# Substitutions in a minibinder against an ArsR-type helix-turn-helix protein

A phenylalanine stands out from the helical site on this target, an HTH arsR-type domain-containing protein from Candidatus Uhrbacteria. Around it lie aliphatic, aromatic and polar side chains, which a 69-residue minibinder approaches with two helices.

Target sequence: MLTEKELRENRKLFNGNDAHIVSMFKALNEINRYRILCILTKNPNLSVGDIAEILNISLSLASQHIKVLTQCRLLQKVRAGKKVMSQLEQDNPFVQAIVQVIQHAQKMT

Starting binder: SPDPRIVRTARQLLRLSERRLRRLERELRERRRRGLRDGETRDIEETVRGGRFFVRLLRDYLEAVDAAA

Here is the predicted structure of the unmutated complex.
């Protein structure tokens, strides 16, 4: 039998971000989307064309991956003149954690 | 040393990812038992593979953090 305190603590796990966390998990289960995050940890401002070229994928496929990552708040779009650039959503605590995990993984190779 | 708030967030992400992954693995086993080889089953297979990779990365990071503490 759970105590009232234990019930309160467990209920905090179901905050308004549960769907957001699941969407981030799904977004990162595809290798090109993981690689986009890796690229952006080293290159803070890239266009869709830059990302497509680095990954050697079509512009259409890169655009689709970036849309998924933006929708779950892992990336943001920033205007630089007439160009739209992709950046990591640095204010997102999950992005901050994911960056640490990526940087650790890169050191181990 | 990493910011404790970032480490706490990574632990939360690991816990939630592991729970989701276990649920997907059970669903995949059930679908395979029923002989399902449809597009939805293949999507679950890809999600499980990607999820295992991501969970491994999280575990490796947190194990290193714990060893340094």
């Amino acid at each position: 039998m759970l105590t009232e305190k234990e019930l309160r603590e467990n209920r905090k796990l179901f905050n308004g971000n549960d769907a957001h966390i699941v969407s981030m998990f799904k977004a990162l289960n595809e290798i090109n989307r993981y690689r986009i995050l890796c690229i952006l940890t080293k290159n803070p401002n890239l266009s869709v064309g830059d990302i497509a070229e680095i990954l050697n994928i079509s512009l259409s496929l890169a655009s689709q991956h970036i849309k998924v990552l933006t929708q779950c708040r892992l990336l943001q779009k920033v205007r630089a003149g007439k160009k739209v650039m992709s950046q990591l959503e640095q204010d997102n605590p999950f992005v901050q954690a994911i960056v640490q995990v990526i940087q650790h993984a890169q050191k181990m190779t | 040393s990493p910011d404790p708030r970032i480490v706490r967030t990574a632990r939360q992400l690991l816990r939630l990812s592991e729970r989701r992954l276990r649920r997907l693995e059970r669903e995949l086993r059930e679908r395979r038992r029923r002989g399902l080889r449809d597009g939805e089953t293949r999507d679950i297979e890809e999600t499980v593979r990607g999820g295992r990779f991501f969970v491994r990365l999280l575990r490796d990071y947190l194990e290193a953090v714990d060893a340094a503490a």

All structures and effects here are computed rather than measured, with each effect coming from a comparison of predicted interface scores. Every candidate carries substitutions in the binder and is compared with the template, the best design so far.

## 1. p.Thr9Ala and p.Gly51Ala

Binder Thr9, in helix 1, rests against target Pro93, Phe94 and Ala97, while Gly51, in helix 2, grazes target Phe25 and Asn29. The predicted effect is strongly negative, and the starting design remains the template. No reliable pose emerges. A methyl group at position 51 might crowd a close approach, but the two substitutions are not separated here.

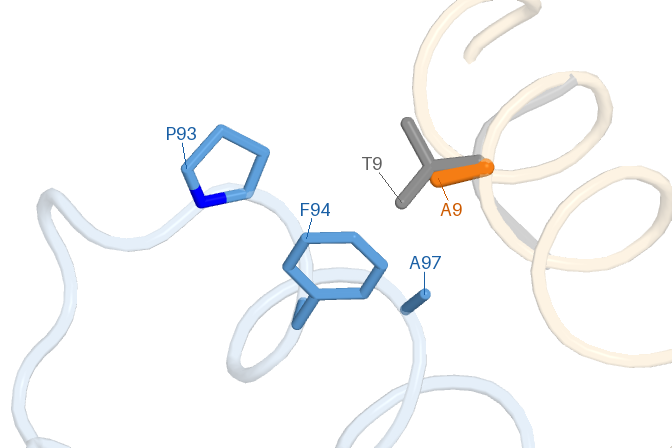
The p.Thr9Ala substitution is overlaid on the template's pose near target Pro93, Phe94 and Ala97, with the old side chain gray, the new one orange and target residues blue. Each close-up shows one of several predicted models, with close polar atoms joined by dashes; the discussion ignores those that don't recur across predictions.

## 2. p.Tyr61Trp

In helix 2, binder Tyr61 lies across target Gln100, Val101 and His104. The candidate is far inferior by the score and is dropped. Its placement on the target is uncertain; the larger indole may not fit where a single ring does.

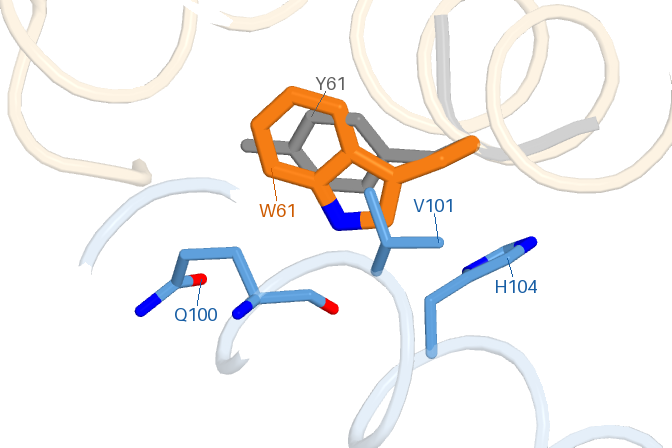
The p.Tyr61Trp substitution is overlaid on the template's pose beside target Gln100, Val101 and His104.

## 3. p.Leu13Tyr and p.Arg19Val

Both positions are in binder helix 1, where Leu13 sits among target Ile21, Phe94 and Ile98, and Arg19 brushes target Phe14. The pair is predicted to be highly deleterious and is not kept. No dependable pose results. A bulky, hydroxyl-bearing ring could suit that hydrophobic cluster poorly, though valine's lower helix propensity may also matter.

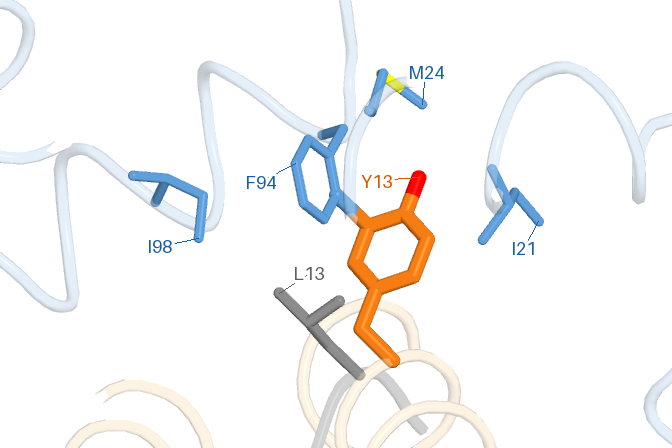
The p.Leu13Tyr substitution is shown with target Ile21, Met24, Phe94 and Ile98.

## 4. p.Thr47Ser

Binder Thr47, in helix 2, lies against target Asn29 and hydrogen-bonds to it. This candidate scores far below the template, which stands, and it has no confidently modelled pose. Serine retains the hydroxyl, so the missing methyl group may matter in this sequence context.

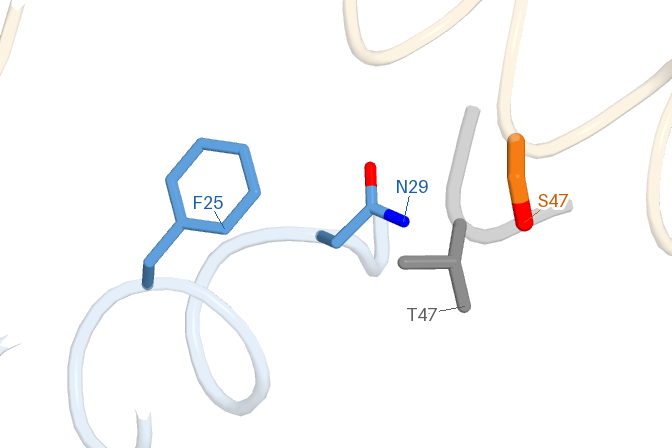
The p.Thr47Ser substitution appears beside target Phe25 and Asn29.

## 5. p.Gly51Ala and p.Phe53Leu

Binder Gly51 only skims target Phe25 and Asn29, and nearby Phe53 leans on target Tyr34. The predicted effect is sharply negative, so neither substitution is retained. The binder's position is unresolved. Both candidates containing Ala51 fare badly, which hints at limited room, but losing the aromatic ring at 53 could equally explain this one.

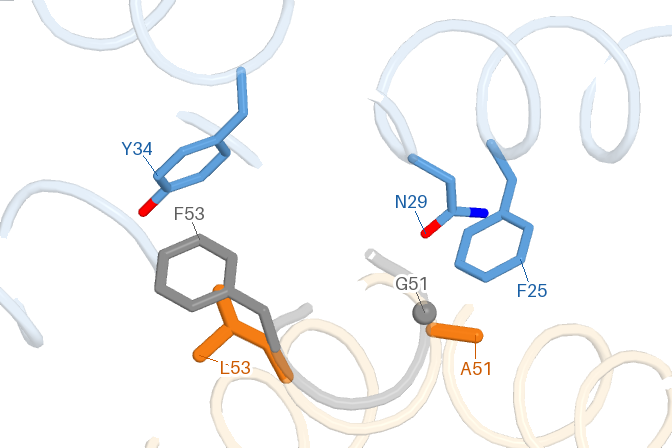
The p.Gly51Ala and p.Phe53Leu substitutions are shown with target Phe25, Asn29 and Tyr34.

## 6. p.Leu57Gly

Binder Leu57, a turn beyond Phe53, also contacts target Tyr34. By the score the candidate is greatly inferior, and the template is unchanged. No credible pose is found. Glycine removes the hydrophobic side chain and tends to loosen helices, either of which could be responsible.

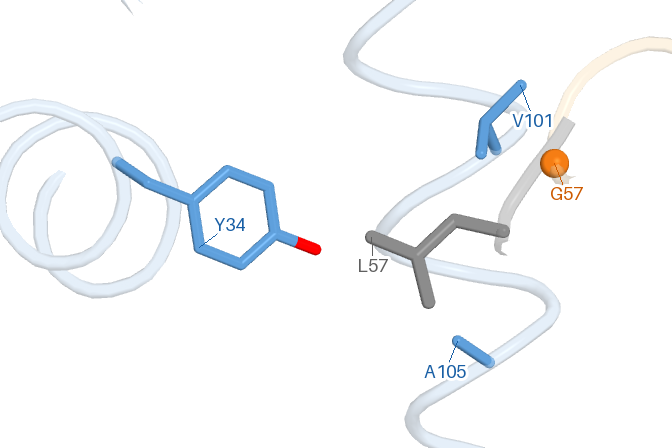
The p.Leu57Gly substitution is shown near target Tyr34, Val101 and Ala105.

## 7. p.Val55Ile

Binder Val55, in helix 2, has no consistent contact with the target. The substitution is predicted to be beneficial, and this candidate becomes the template.

Ile55 likewise lacks a steady contact, but helix 1 gains several. Binder Arg20 and Arg23 form salt bridges with target Asp18, and Arg20 now meets target Ile21 and is no longer close to the like-charged target Lys26. Binder Thr47 loses its packing against target Asn29. The effect seems indirect, perhaps arising from how the larger side chain settles the binder's helices.

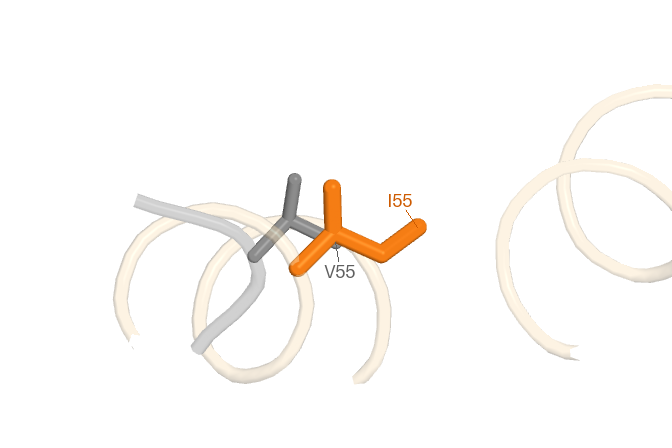
The p.Val55Ile substitution is shown with no target residue near enough to draw.

## 8. p.Ser17Ala and p.Leu57Gly

Binder Ser17, in helix 1, touches target Phe25, and Leu57 rests on target Tyr34. Together the substitutions are predicted to be severely deleterious, and both are discarded. The pose cannot be trusted. Gly57 alone has a similar effect in candidate 6, so little can be concluded about Ala17.

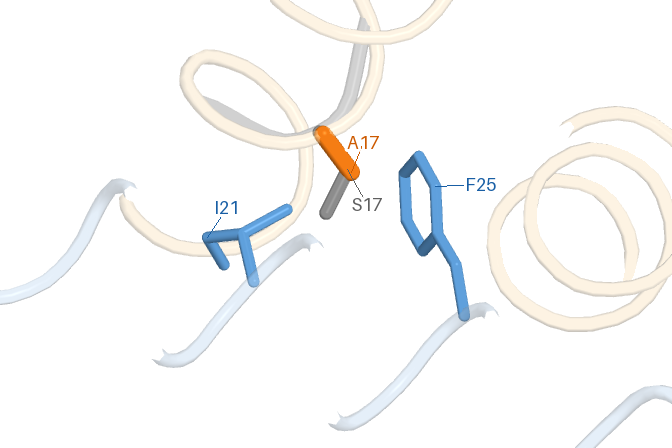
The p.Ser17Ala substitution is overlaid on the template's pose near target Ile21 and Phe25.

## 9. p.Ala10Leu

Binder Ala10, in helix 1, makes glancing contact with target Ala97. The candidate is much inferior by the score and is set aside.

Leu10 reaches target Ala97 and Val101, and binder Tyr61 gains a hydrogen bond to target Gln100, but the pose shifts. Binder Thr9 leaves target Ala97, while Arg20 loses target Ile21 and its Asp18 salt bridge and moves back near Lys26. The added bulk probably displaces the helix, costing more than its new contacts return.

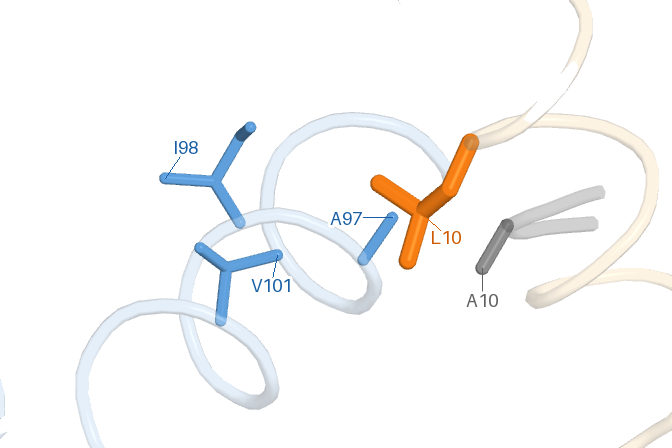
The p.Ala10Leu substitution is shown against target Ala97, Ile98 and Val101.

## 10. p.Gln12Asn

Binder Gln12, in helix 1, holds no persistent target contact. The substitution is predicted to be neutral, and the template keeps its glutamine. Asn12 makes no steady contact either, so shortening this amide side chain apparently costs little.

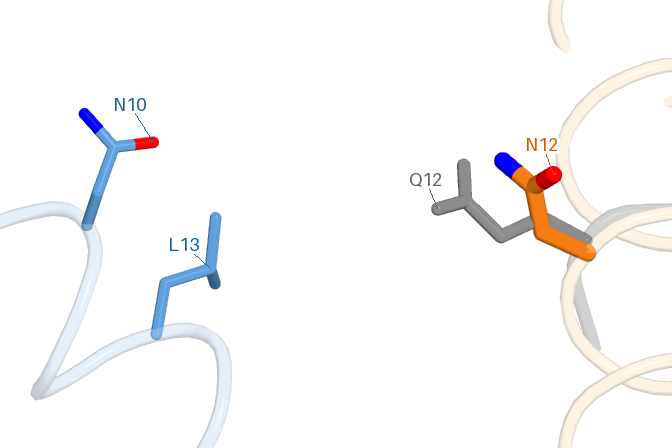
The p.Gln12Asn substitution is shown near target Asn10 and Leu13.

## 11. p.Ser17Leu

Binder Ser17 sits against the ring of target Phe25. The candidate scores about level with the template and does not replace it.

Leu17 still contacts Phe25, in a shifted pose. Binder Phe54 and Leu58 gain target Tyr34 and Val101, respectively, and Glu46 gains a backbone hydrogen bond with target Asn29. Meanwhile, binder Thr9 loses target Phe94, and Arg20 loses target Ile21 and the Asp18 salt bridge. Gains and losses appear to cancel.

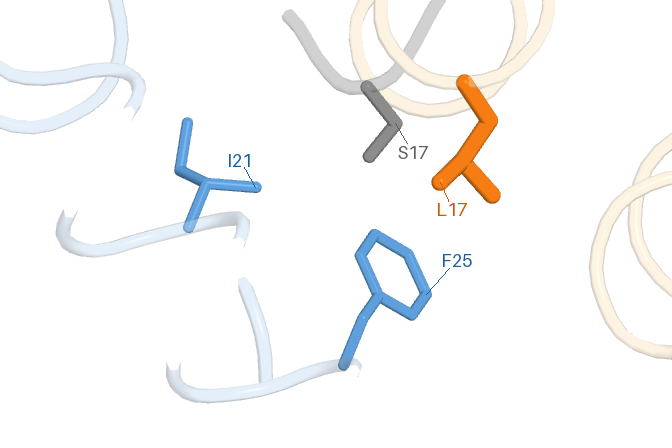
The p.Ser17Leu substitution is shown with target Ile21 and Phe25.

## 12. p.Leu57Asn and p.Ala64Thr

In binder helix 2, Leu57 contacts target Tyr34 and Ala64 lightly touches target His104. A large negative effect is predicted, leaving the template in place. No convincing pose is obtained. Like glycine, asparagine is less hydrophobic and less helix-favoring than leucine, which may explain the result, although Thr64 could contribute.

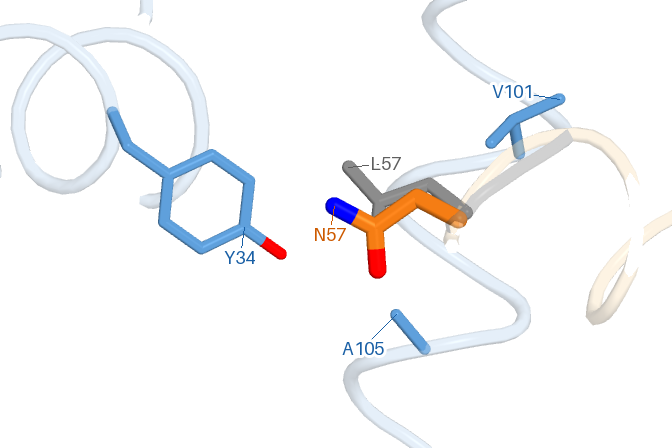
The p.Leu57Asn substitution is overlaid on the template's pose near target Tyr34, Val101 and Ala105.

## 13. p.Asp60Leu

Binder Asp60, in helix 2, just reaches target His104. The candidate is far inferior by the score and is not carried forward. It has no reliable pose, and so faint an original contact does not explain so large a drop.

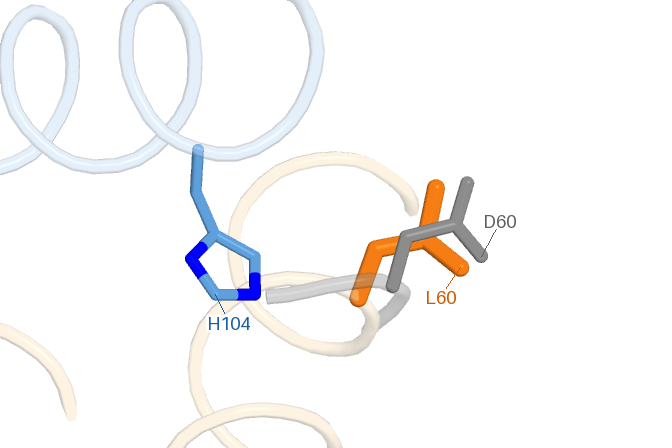
The p.Asp60Leu substitution is shown beside target His104.

## 14. p.Arg20Glu

Binder Arg20 extends from helix 1 over target Asp18, Ile21, Val22 and Phe25, forming a salt bridge with Asp18. The predicted effect of reversing its charge is positive, and the candidate becomes the template.

Glu20 keeps Val22 and Phe25, while binder Arg19 takes over pairing with target Asp18. Binder Phe54 trades target Met24 for Val101. There are apparent costs: binder Arg23 and Asp43 lose their salt bridges with target Asp18 and Lys26, respectively, and binder Glu46 approaches the like-charged target Glu30. An acid may suit the neighborhood of Lys26, but Glu20 forms no salt bridge with it, so that explanation is tentative.

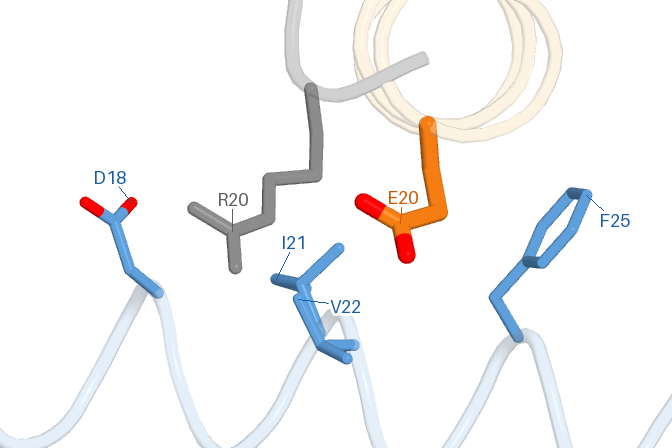
The p.Arg20Glu substitution is shown with target Asp18, Ile21, Val22 and Phe25.

## 15. p.Thr9Ala and p.Thr47Ser

Binder Thr9 contacts target Pro93, Phe94 and Ala97, and Thr47 now lies against target Phe25. This candidate is superior by the score, and both substitutions enter the template.

Ala9 retains Pro93 and Phe94, while Ser47 only brushes target Asn29. Binder Gln12, Leu16 and Glu20 gain contacts with target Ile21, Asp18 and Lys26, respectively, and binder Glu46 is no longer close to target Glu30. Binder Leu13 loses target Phe94, and Leu24 loses target Phe25.

Smaller side chains may let the helices settle differently, but neither substitution can be credited alone. Both appear in poorly scoring candidates on the starting design, Ser47 by itself, so the surrounding sequence seems to matter.

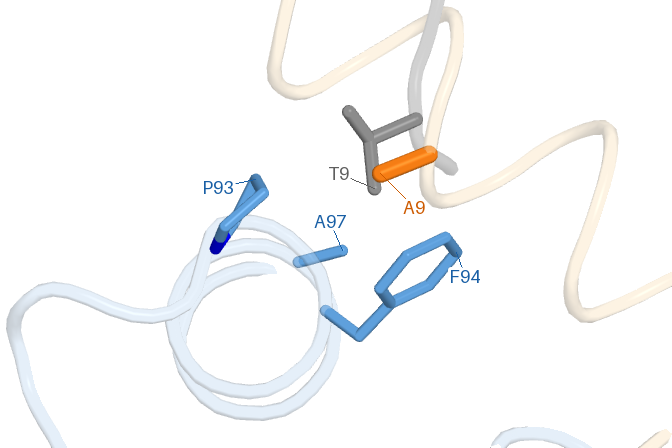
The p.Thr9Ala substitution is shown with target Pro93, Phe94 and Ala97.

## 16. p.Tyr61His

Binder Tyr61 still spans target Gln100, Val101 and His104. The predicted effect is negligible, and tyrosine stays. His61 preserves these contacts, though binder Phe54 loses target Val101. Alongside the tryptophan result on the starting design, this suggests room for a single ring.

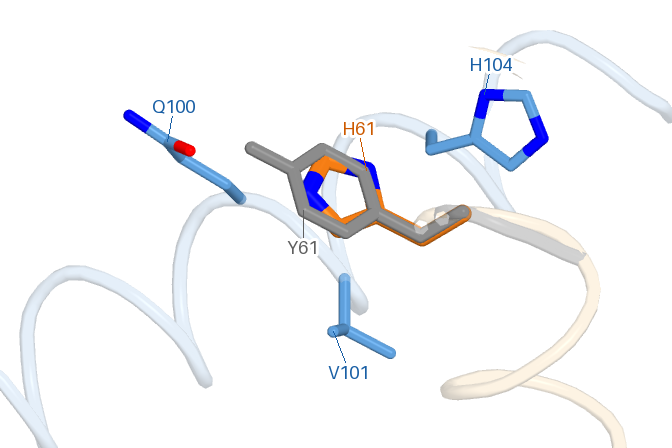
The p.Tyr61His substitution is shown against target Gln100, Val101 and His104.

## The final design and what the target favors

Candidate 15 is the best overall, carrying p.Thr9Ala, p.Arg20Glu, p.Thr47Ser and p.Val55Ile. It is far superior to the start by the score, and its interface is predicted with confidence.

Final binder: SPDPRIVRAARQLLRLSERELRRLERELRERRRRGLRDGETRDIEESVRGGRFFIRLLRDYLEAVDAAA

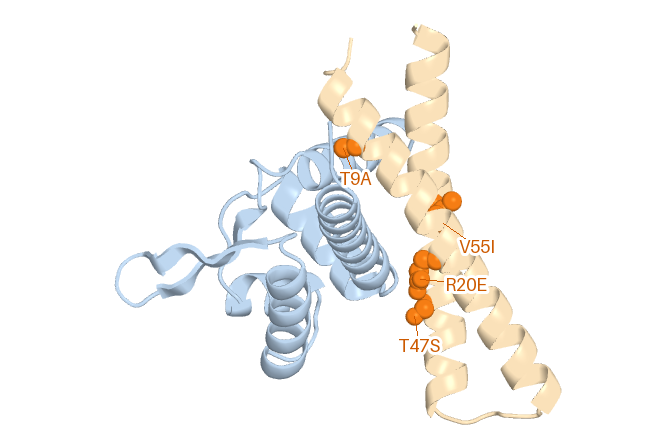
The whole final complex shows the target in pale blue and the binder in pale orange, with side chains that differ from the start as orange spheres.

The predictions favor a largely hydrophobic interface. On helix 1, binder Ile6 meets target Gln96 and Ala97, Ala9 meets target Pro93 and Phe94, and Leu13 and Leu16 both contact target Ile21. Target Phe25 is covered by binder Ser17, Glu20 and Ile55, the last now in direct contact. Position 17 accepts serine or leucine, and glutamate is preferred to arginine at 20.

On helix 2, binder Phe53, Phe54 and Leu57 gather around target Tyr34, with Phe54 also reaching target Leu28, Ile98 and Val101. Binder position 61 suits tyrosine or histidine beside target His104. Binder Gly51 makes a backbone hydrogen bond with target Asn29 and is probably best left as glycine.

The predictions argue against leucine at binder positions 10 and 60, tryptophan at 61 and glycine at 57. They also count against Tyr13, Ala51 and Asn57, less certainly because each appears only in paired substitutions. Small side chains at 9 and 47 are favored as a pair, and only on the template that already carries Glu20 and Ile55.